Side-chain replacements in an antibody Fv against a mycobacterial LAGLIDADG homing endonuclease domain-containing protein

Target sequence: MKEATEDFVRGLIHSDGCRVVANDRGVKSIRYHFTNHSEDILNLFTAALDWLGIPWTRSTKYVVSIYRKAATARLDEFIGPKV

Starting Fv sequences: VH: EVKLVESGGGLVKPGGSLKLSCAASGFTLENKLMSWVRQTADKRLEWVASILLDSMIGYSGSVKGRFTISRDIARNILYLQMSSLRSEDTAMYYCARMLFLGSDIHHWGQGTLVTVSS VL: DVVVTQTPLSLPVSLGDQASISCRSSEVLTLGDGTTFLEWYLQKPGQSPKLLIYKASNRYPGVPDRFSGSGSGTDFTLKISRVEAEDLGVYYCFDARGRKRKFGGGTKLEIK

In silico complex, binder last:
């Protein structure tokens, strides 16, 4: 059921996003960032996240970020290495 | 002027099939959240299905596997293919453009009646 | 599955009264950047439903300011400050989260 929307999100993250492992005082955390200068593409990306129930933050005008542990874990279930 | 006009409702026997259409005018269906919502005689509303993109489709649990939402962008028509119909599917079926993705337009059609009866 | 519960089921009023309708969700309706995906609809007799409030508290364009929505998380309220005859009908709350979409059971606003 979710595979098409997951494929769409994976494609966008592979094209214009990244997965970062932050090390804050010995505590590792996972973060995803998606950067695009098109408001339409940002809106499609966040709409797909909302469709999947994945919370996000607009960290800058051009960047959408996913910080919450459960949200990044959910993305890790279907985001793979870039091809 | 935004308009949504549903058609294709009627009387059908249990187990039967029916295809509803919703003709849209005043906007194009592309990148709009389009939905089917049904209302039973007791006035309860039930979301049935939504489509935003071919990759973003959702169904209520009560219809999943039996109903298919689709659209023809060139003709600007939204569809609901219903199969394996049951008496509990009897309702007024509305086509709606719902708020999503920053859309500021919300609109419902007038509905088309589907009656599933022996 | 999410359960969306409205109270009361019937709300008799006199014209000019304040009316208050409650909606409770079994799940938190916050997604995205903290947006609360709760909508309120009015269906007048013989008409299709019409949107009144989106994102819990924002009036849809053209909706009179006597309508106000409030609440967050799982508990939401629609208030009508002075009921007019055109406000009569059935009110529904709606969980508008992406592919999780569920109407409340409705509240009939009627003249006593």
């Amino acid at each position: 059921m979710k595979e098409a929307t997951e494929d769409f999100v994976r494609g966008l993250i592979h094209s214009d996003g990244c997965r970062v492992v932050a090390n804050d005082r010995g505590v590792k955390s996972i973060r995803y960032h998606f950067t695009n200068h098109s408001e339409d593409i940002l809106n499609l990306f966040t709409a797909a996240l909302d469709w999947l129930g994945i919370p996000w933050t607009r960290s800058t005008k051009y960047v959408v970020s996913i910080y919450r542990k459960a949200a990044t874990a959910r993305l890790d279930e279907f985001i793979g290495p870039k091809v | 002027e935004v308009k949504l006009v549903e058609s294709g409702g009627g009387l059908v026997k249990p187990g039967g099939s029916l295809k509803l259409s919703c003709a849209a005018s005043g906007f194009t269906l592309e990148n709009k959240l389009m939905s089917w919502v049904r209302q039973t005689a007791d006035k309860r509303l039930e979301w049935v299905a939504s489509i935003l993109l071919d990759s973003m489709i959702g169904y209520s649990g009560s219809v999943k596997g039996r109903f298919t939402i689709s659209r023809d962008i060139a003709r600007n028509i939204l569809y609901l293919q219903m199969s394996s119909l049951r008496s509990e599917d009897t309702a007024m079926y509305y086509c709606a453009r719902m708020l999503f993705l920053g859309s500021d337009i919300h609109h419902w059609g007038q509905g088309t009646l589907v009656t599933v009866s022996s | 599955d999410v359960v969306v519960t409205q109270t009361p089921l019937s709300l008799p009023v006199s014209l000019g009264d304040q009316a208050s309708i409650s909606c409770r969700s079994s799940e938190v309706l916050t997604l995205g950047d903290g947006t609360t995906f709760l909508e309120w609809y009015l269906q007048k007799p013989g008409q299709s439903p019409k949107l009144l409030i989106y994102k819990a508290s924002n009036r849809y364009p053209g909706v009179p300011d006597r309508f106000s929505g409030s609440g967050s998380g799982t508990d939401f309220t629609l208030k009508i400050s002075r009921v007019e005859a055109e406000d009569l009908g059935v009110y529904y709350c709606f969980d508008a989260r992406g592919r999780k979409r569920k109407f409340g059971g409705g509240t009939k606003l009627e003249i006593k």

The site considered here is a mostly helical face of the target, comprising E3, A4, T5 and F8 near the amino terminus, much of the stretch from N43 to W56, and R74. Residues are numbered sequentially along each chain, not by an antibody numbering scheme. None of these binders has been made or assayed, and all structures and binding effects are predictions. The starting Fv, which the modelling cannot place reliably on the target, is the first working design.

Step 1. In terms of binding the target, light-chain R99N presumably leaves the Fv on par with the working design. This CDR-L3 replacement trades a long, positive side chain for a short, neutral amide. Neither form has a dependable pose, and arginine stays.

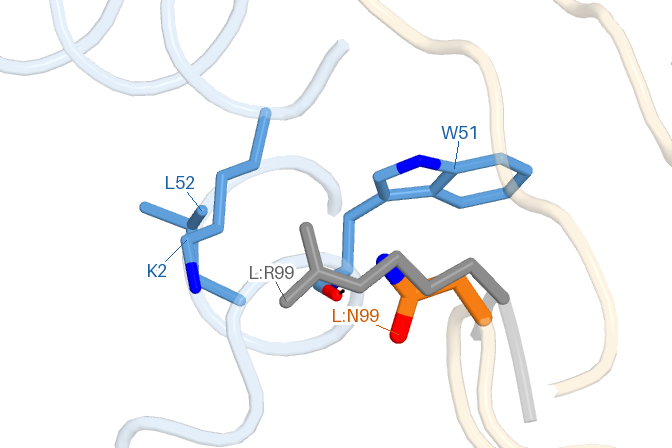
Light-chain R99N with target K2, W51 and L52, the old side chain in gray, the new in orange and the target residues in blue. In every panel, a dashed line is a polar contact in that particular model; only those that persist from model to model count as bonds in the text.

Step 2. Modelling light-chain D33V with F37Y suggests poorer binding. In CDR-L1, an acid becomes a branched hydrocarbon and an aromatic ring gains a hydroxyl. With no trustworthy contacts before or after, the loss cannot be traced to either, and both are dropped.

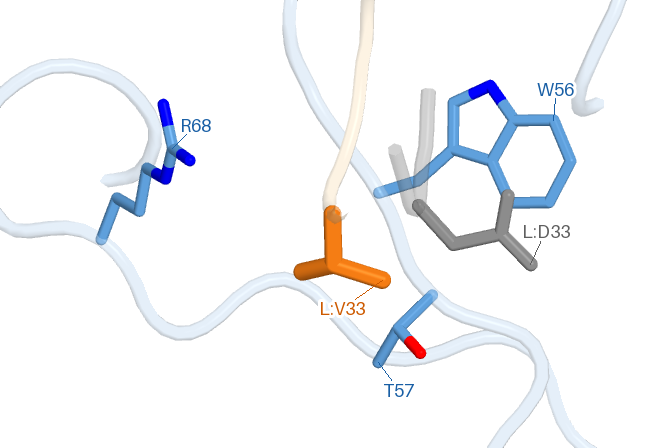
Light-chain D33V with target W56, T57 and R68, the old binder laid onto the new pose.

Step 3. The pair heavy-chain L53S and M56W is a predicted step backward from the working design. It makes one CDR-H2 side chain small and polar and another much bulkier. The placement remains too uncertain to show which matters, and neither is kept.

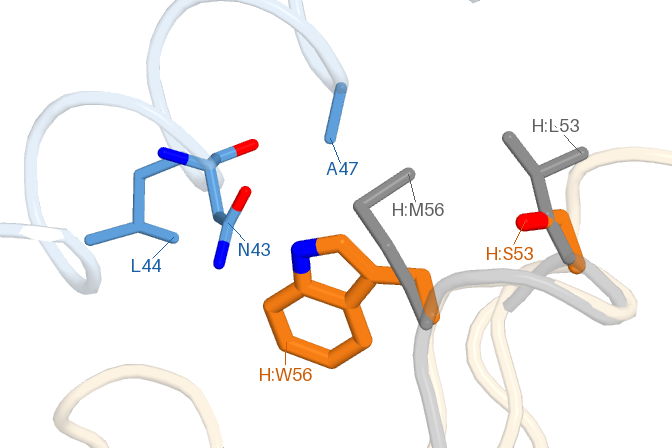
Heavy-chain L53S and M56W with target N43, L44 and A47, the old binder laid onto the new pose.

Step 4. Introducing heavy-chain G58W is expected to lower binding. Glycine allows tight packing and unusual backbone angles, so a large indole may crowd or strain CDR-H2, although there is no reliable pose to confirm this. Glycine remains.

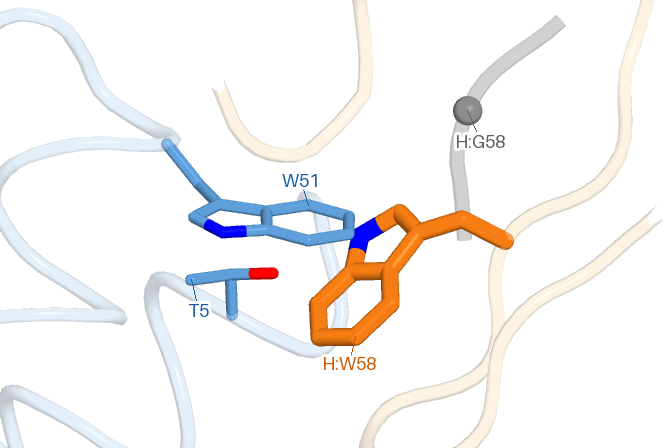
Heavy-chain G58W with target T5 and W51.

Step 5. Against the target, the heavy-chain S55Y form is predicted to perform about as well as the working design. Exchanging a small hydroxyl side chain in CDR-H2 for a large aromatic one leaves the pose unresolved, and serine is retained.

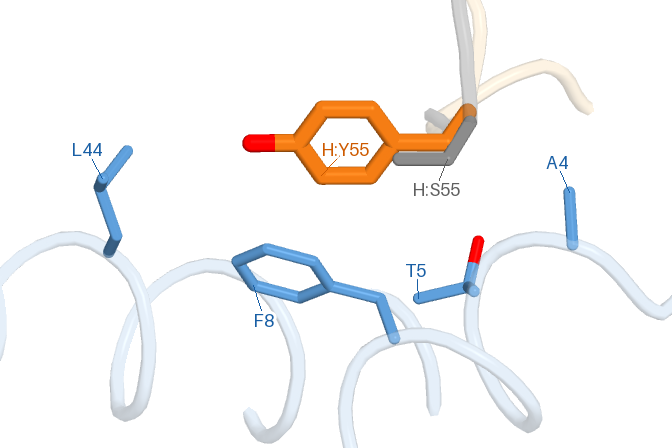
Heavy-chain S55Y with target A4, T5, F8 and L44.

Step 6. Heavy-chain M56K together with light-chain D33N presumably makes the Fv an inferior binder. The first puts a positive charge into CDR-H2, and the second takes a negative charge out of CDR-L1. No credible contacts explain the result, and both are discarded.

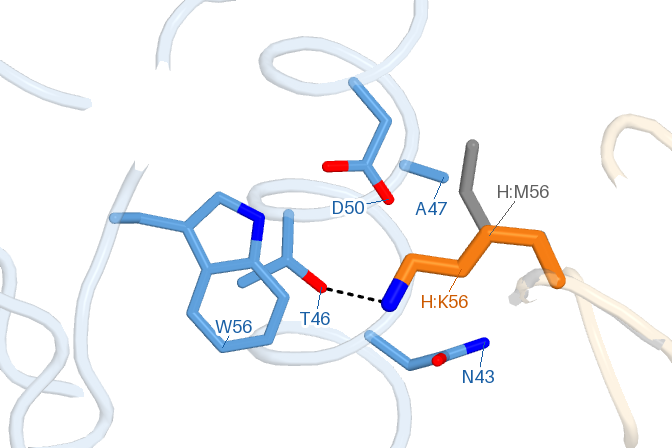
Heavy-chain M56K with target N43, T46, A47, D50 and W56, the old binder laid onto the new pose.

Step 7. Modelling heavy-chain S50D, Y59H and L101E suggests weaker binding. Together they add acids to CDR-H2 and CDR-H3 and shrink an aromatic side chain. Carboxylates are costly to bury without a partner, but the uncertain pose leaves that explanation a guess. The working design is unchanged.

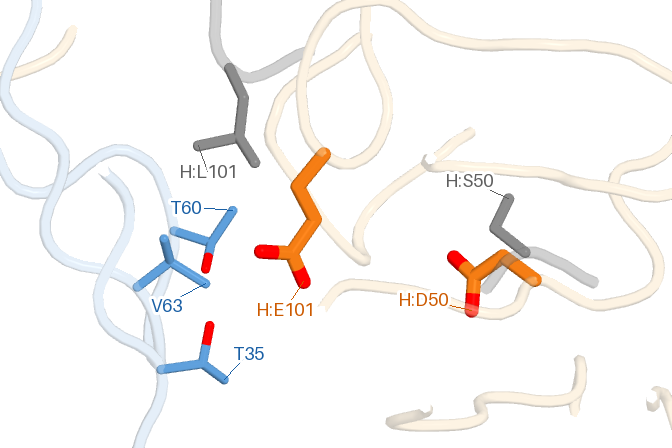
Heavy-chain S50D and L101E with target T35, T60 and V63, the old binder laid onto the new pose.

Step 8. In computed binding, light-chain R99L is a step backward. Asparagine was tolerated here in step 1, so loss of charge alone is an unlikely cause. The position may prefer a polar group, though no settled pose supports the idea. Arginine stays.

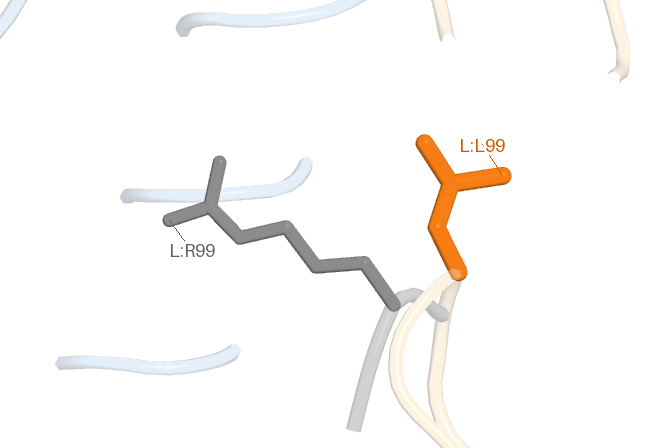
Light-chain R99L, with no target residue near enough to be drawn.

Step 9. Introducing heavy-chain S55V is expected to raise binding. The Fv now takes a definable position on the target. The valine rests against target A4 and F8, while its backbone hydrogen-bonds to target T5, including a link between the main chains. A compact nonpolar group probably fits this patch better than either the polar serine or the large tyrosine of step 5. V55 enters the working design.

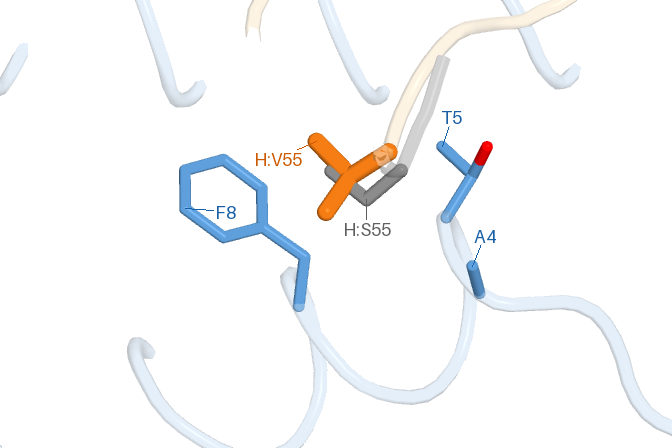
Heavy-chain S55V with target A4, T5 and F8.

Step 10. The form carrying heavy-chain I57T and L101Y with light-chain D33N is predicted to perform on a par with the working design. Heavy-chain I57 only grazes target W51, whereas T57 forms a backbone hydrogen bond to it. In CDR-H3, position 101 trades contact with target N43 for contact with A47. Light-chain residue 33 lies against target W56 as either acid or amide, and light-chain L31 newly meets target G53. These shifts bring no apparent net benefit, and the set is not adopted.

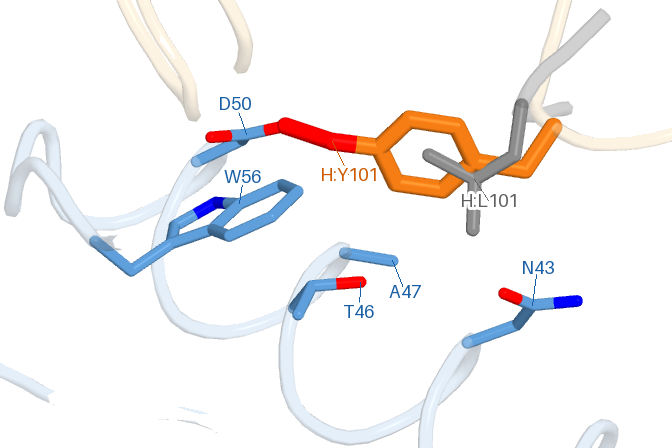
Heavy-chain L101Y with target N43, T46, A47, D50 and W56.

Step 11. Heavy-chain L101Y combined with light-chain L31I and F37Y presumably makes a superior binder. This time the heavy-chain tyrosine keeps the leucine's contact with target N43 and also reaches A47. Light-chain I31 sits against target D50 as L31 did, while light-chain Y37 loses the faint D50 contact of F37. The broader coverage of the helix by Y101 is a plausible source of the gain, but L101Y and F37Y have each appeared in combinations that did not help, so no single replacement can be credited. All three are carried forward.

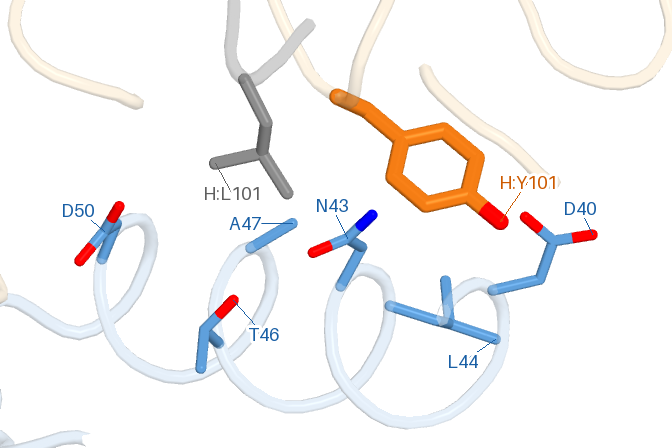
Heavy-chain L101Y with target D40, N43, L44, T46, A47 and D50.

Step 12. Modelling heavy-chain L52Y with I57T suggests better binding. L52 has no consistent target contact, but Y52 reaches target W51, whose broad indole suits an aromatic neighbor. T57 keeps the backbone hydrogen bond to W51 that I57 makes in this comparison, and gives up contact with target M1.

Nearby, heavy-chain S50 now meets target W51, heavy-chain F100 meets target D50, and heavy-chain Y101 hydrogen-bonds to target T46. Heavy-chain L53 loses its hold on target L44, and light-chain R99 loses a hydrogen bond to the W51 backbone. Fuller enclosure of W51 may outweigh these losses, although the replacements are not separated. Both are kept.

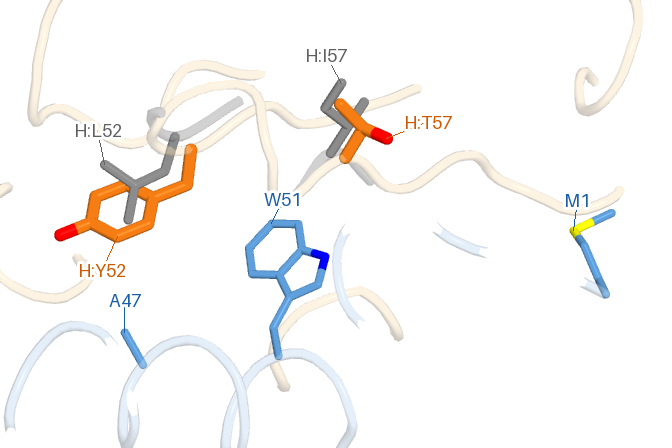
Heavy-chain L52Y and I57T with target M1, A47 and W51.

Step 13. In terms of binding, heavy-chain L53Y is a predicted improvement over the working design. The leucine just brushes target L44, whereas the longer tyrosine settles against it, and heavy-chain V55 regains contact with target A4. The ring probably closes a gap over this nonpolar part of the helix. Y53 joins the working design.

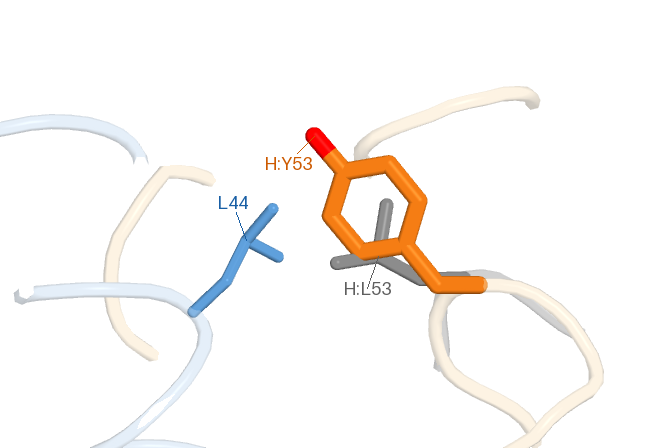
Heavy-chain L53Y with target L44.

Step 14. Introducing heavy-chain M56S and Y101T with light-chain G98M is expected to lower binding sharply. In the working design, heavy-chain M56 nestles among target T5, A47, A48 and W51. Heavy-chain Y101 lies along target N43, T46, A47 and D50, hydrogen-bonding to T46 and D50. Light-chain G98 sits at the fringe of target D50 and W51. The variant has no reliable pose, plausibly because it shortens central side chains while adding bulk where there may be little room. None of the replacements is kept.

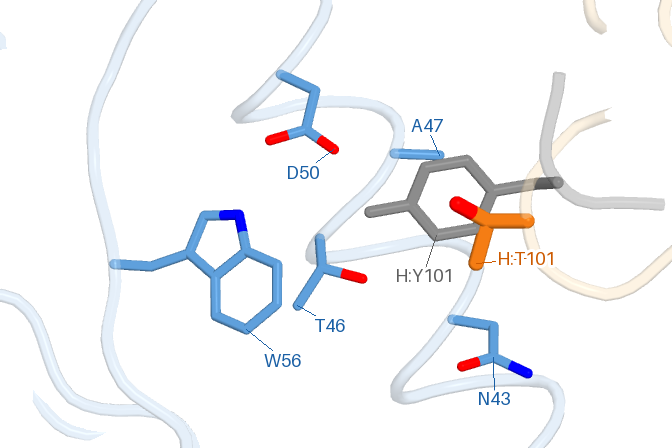
Heavy-chain Y101T with target N43, T46, A47, D50 and W56.

Step 15. The heavy-chain H106D form is predicted to perform far worse than the working design. Neither residue at this CDR-H3 position makes lasting contact with the target, so direct contacts do not explain the loss. Heavy-chain Y52 shifts from target W51 to A47, and heavy-chain F100 loses target D50, which suggests that the acid disturbs the loops indirectly. Histidine is retained.

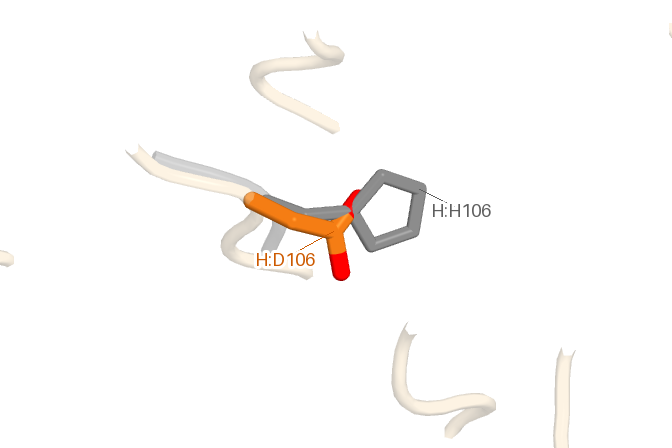
Heavy-chain H106D, with no target residue near enough to be drawn.

Step 16. Heavy-chain V55F presumably makes the Fv a much inferior binder. Phenylalanine preserves the valine's contacts with target A4 and F8 and its backbone hydrogen bonds to T5. However, heavy-chain Y52 loses target W51, heavy-chain Y101 loses its hydrogen bond to the target T46 backbone, and light-chain Y37 loses one that it now makes to target D50. The larger ring may wedge the rest of the interface out of register, consistent with tyrosine's failure to help in step 5. Valine stays.

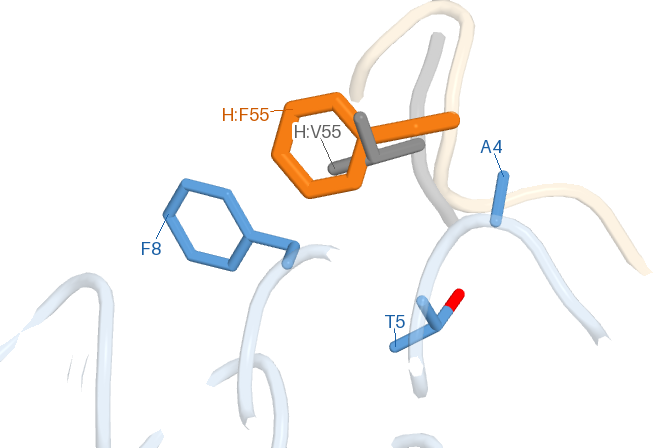
Heavy-chain V55F with target A4, T5 and F8.

Step 17. Modelling heavy-chain S50W with light-chain Y37F suggests much poorer binding. Heavy-chain S50 already touches target W51, so an indole there may not fit. Light-chain Y37F removes the hydroxyl available for hydrogen bonding to target D50. Either could account for the loss of a dependable pose, and both are set aside.

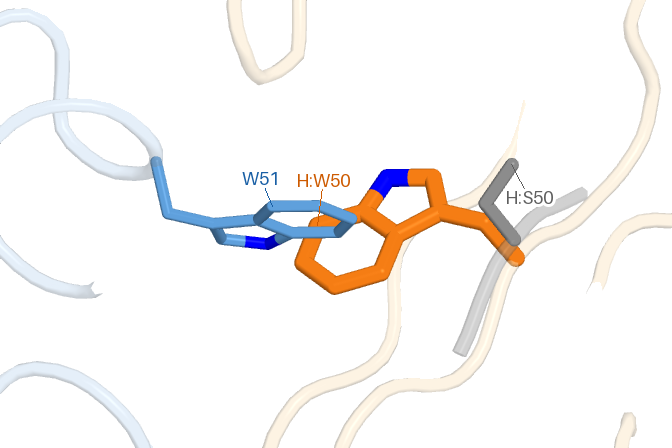
Heavy-chain S50W with target W51, the variant laid onto the earlier design's pose.

Step 18. The combination of heavy-chain F100Y with light-chain D33E and R99F is predicted to be a large step backward. Heavy-chain F100 lies against target A47, D50 and W51, where an added hydroxyl may be hard to accommodate. Light-chain D33, which touches target W56, is lengthened. Light-chain R99 contacts target W51 and forms a salt bridge with target E3, though it also lies near the like charge of target R74. Phenylalanine would relieve that repulsion but forfeit the salt bridge. The variant cannot be placed reliably, the causes cannot be separated, and the working design stands.

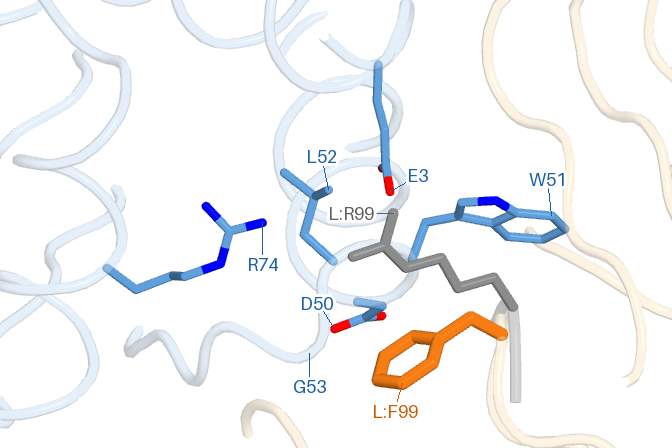
Light-chain R99F with target E3, D50, W51, L52, G53 and R74.

The best design overall is the one reached in step 13, carrying heavy-chain L52Y, L53Y, S55V, I57T and L101Y and light-chain L31I and F37Y. It is predicted to bind far better than the starting Fv, with moderate confidence in the modelled interface.

Final Fv sequences: VH: EVKLVESGGGLVKPGGSLKLSCAASGFTLENKLMSWVRQTADKRLEWVASIYYDVMTGYSGSVKGRFTISRDIARNILYLQMSSLRSEDTAMYYCARMLFYGSDIHHWGQGTLVTVSS VL: DVVVTQTPLSLPVSLGDQASISCRSSEVLTIGDGTTYLEWYLQKPGQSPKLLIYKASNRYPGVPDRFSGSGSGTDFTLKISRVEAEDLGVYYCFDARGRKRKFGGGTKLEIK

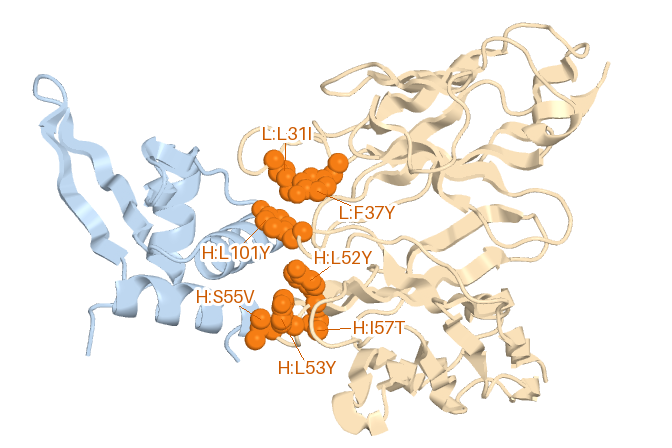
The final complex, with the target in pale blue, the Fv in pale orange and the side chains that differ from the start as orange spheres.

The predictions favor a binder that covers the target helix from N43 to W51 with nonpolar and aromatic side chains while gripping the amino-terminal helix. Target W51 is the hub, surrounded by heavy-chain L33, S50, Y52, M56 and F100 and light-chain R99, with a backbone hydrogen bond from heavy-chain T57. The clearest individual preferences are for a compact hydrophobic residue at heavy-chain 55, beside target A4 and F8, and a ring at heavy-chain 53 that reaches target L44.

Less directly, the models support a flexible nonpolar chain at heavy-chain 56 and tyrosines at heavy-chain 101 and light-chain 37, where they can hydrogen-bond to target T46 or D50. At the rim, a positive side chain at light-chain 99 pairs with target E3, and light-chain G32 and D33 hold target W56. The predictions argue against a large ring at heavy-chain 55 or 58 and an acid at heavy-chain 106, even though that position makes no steady contact. From combined replacements only, they also caution against adding bulk at heavy-chain 50 or shortening heavy-chain 56 and 101.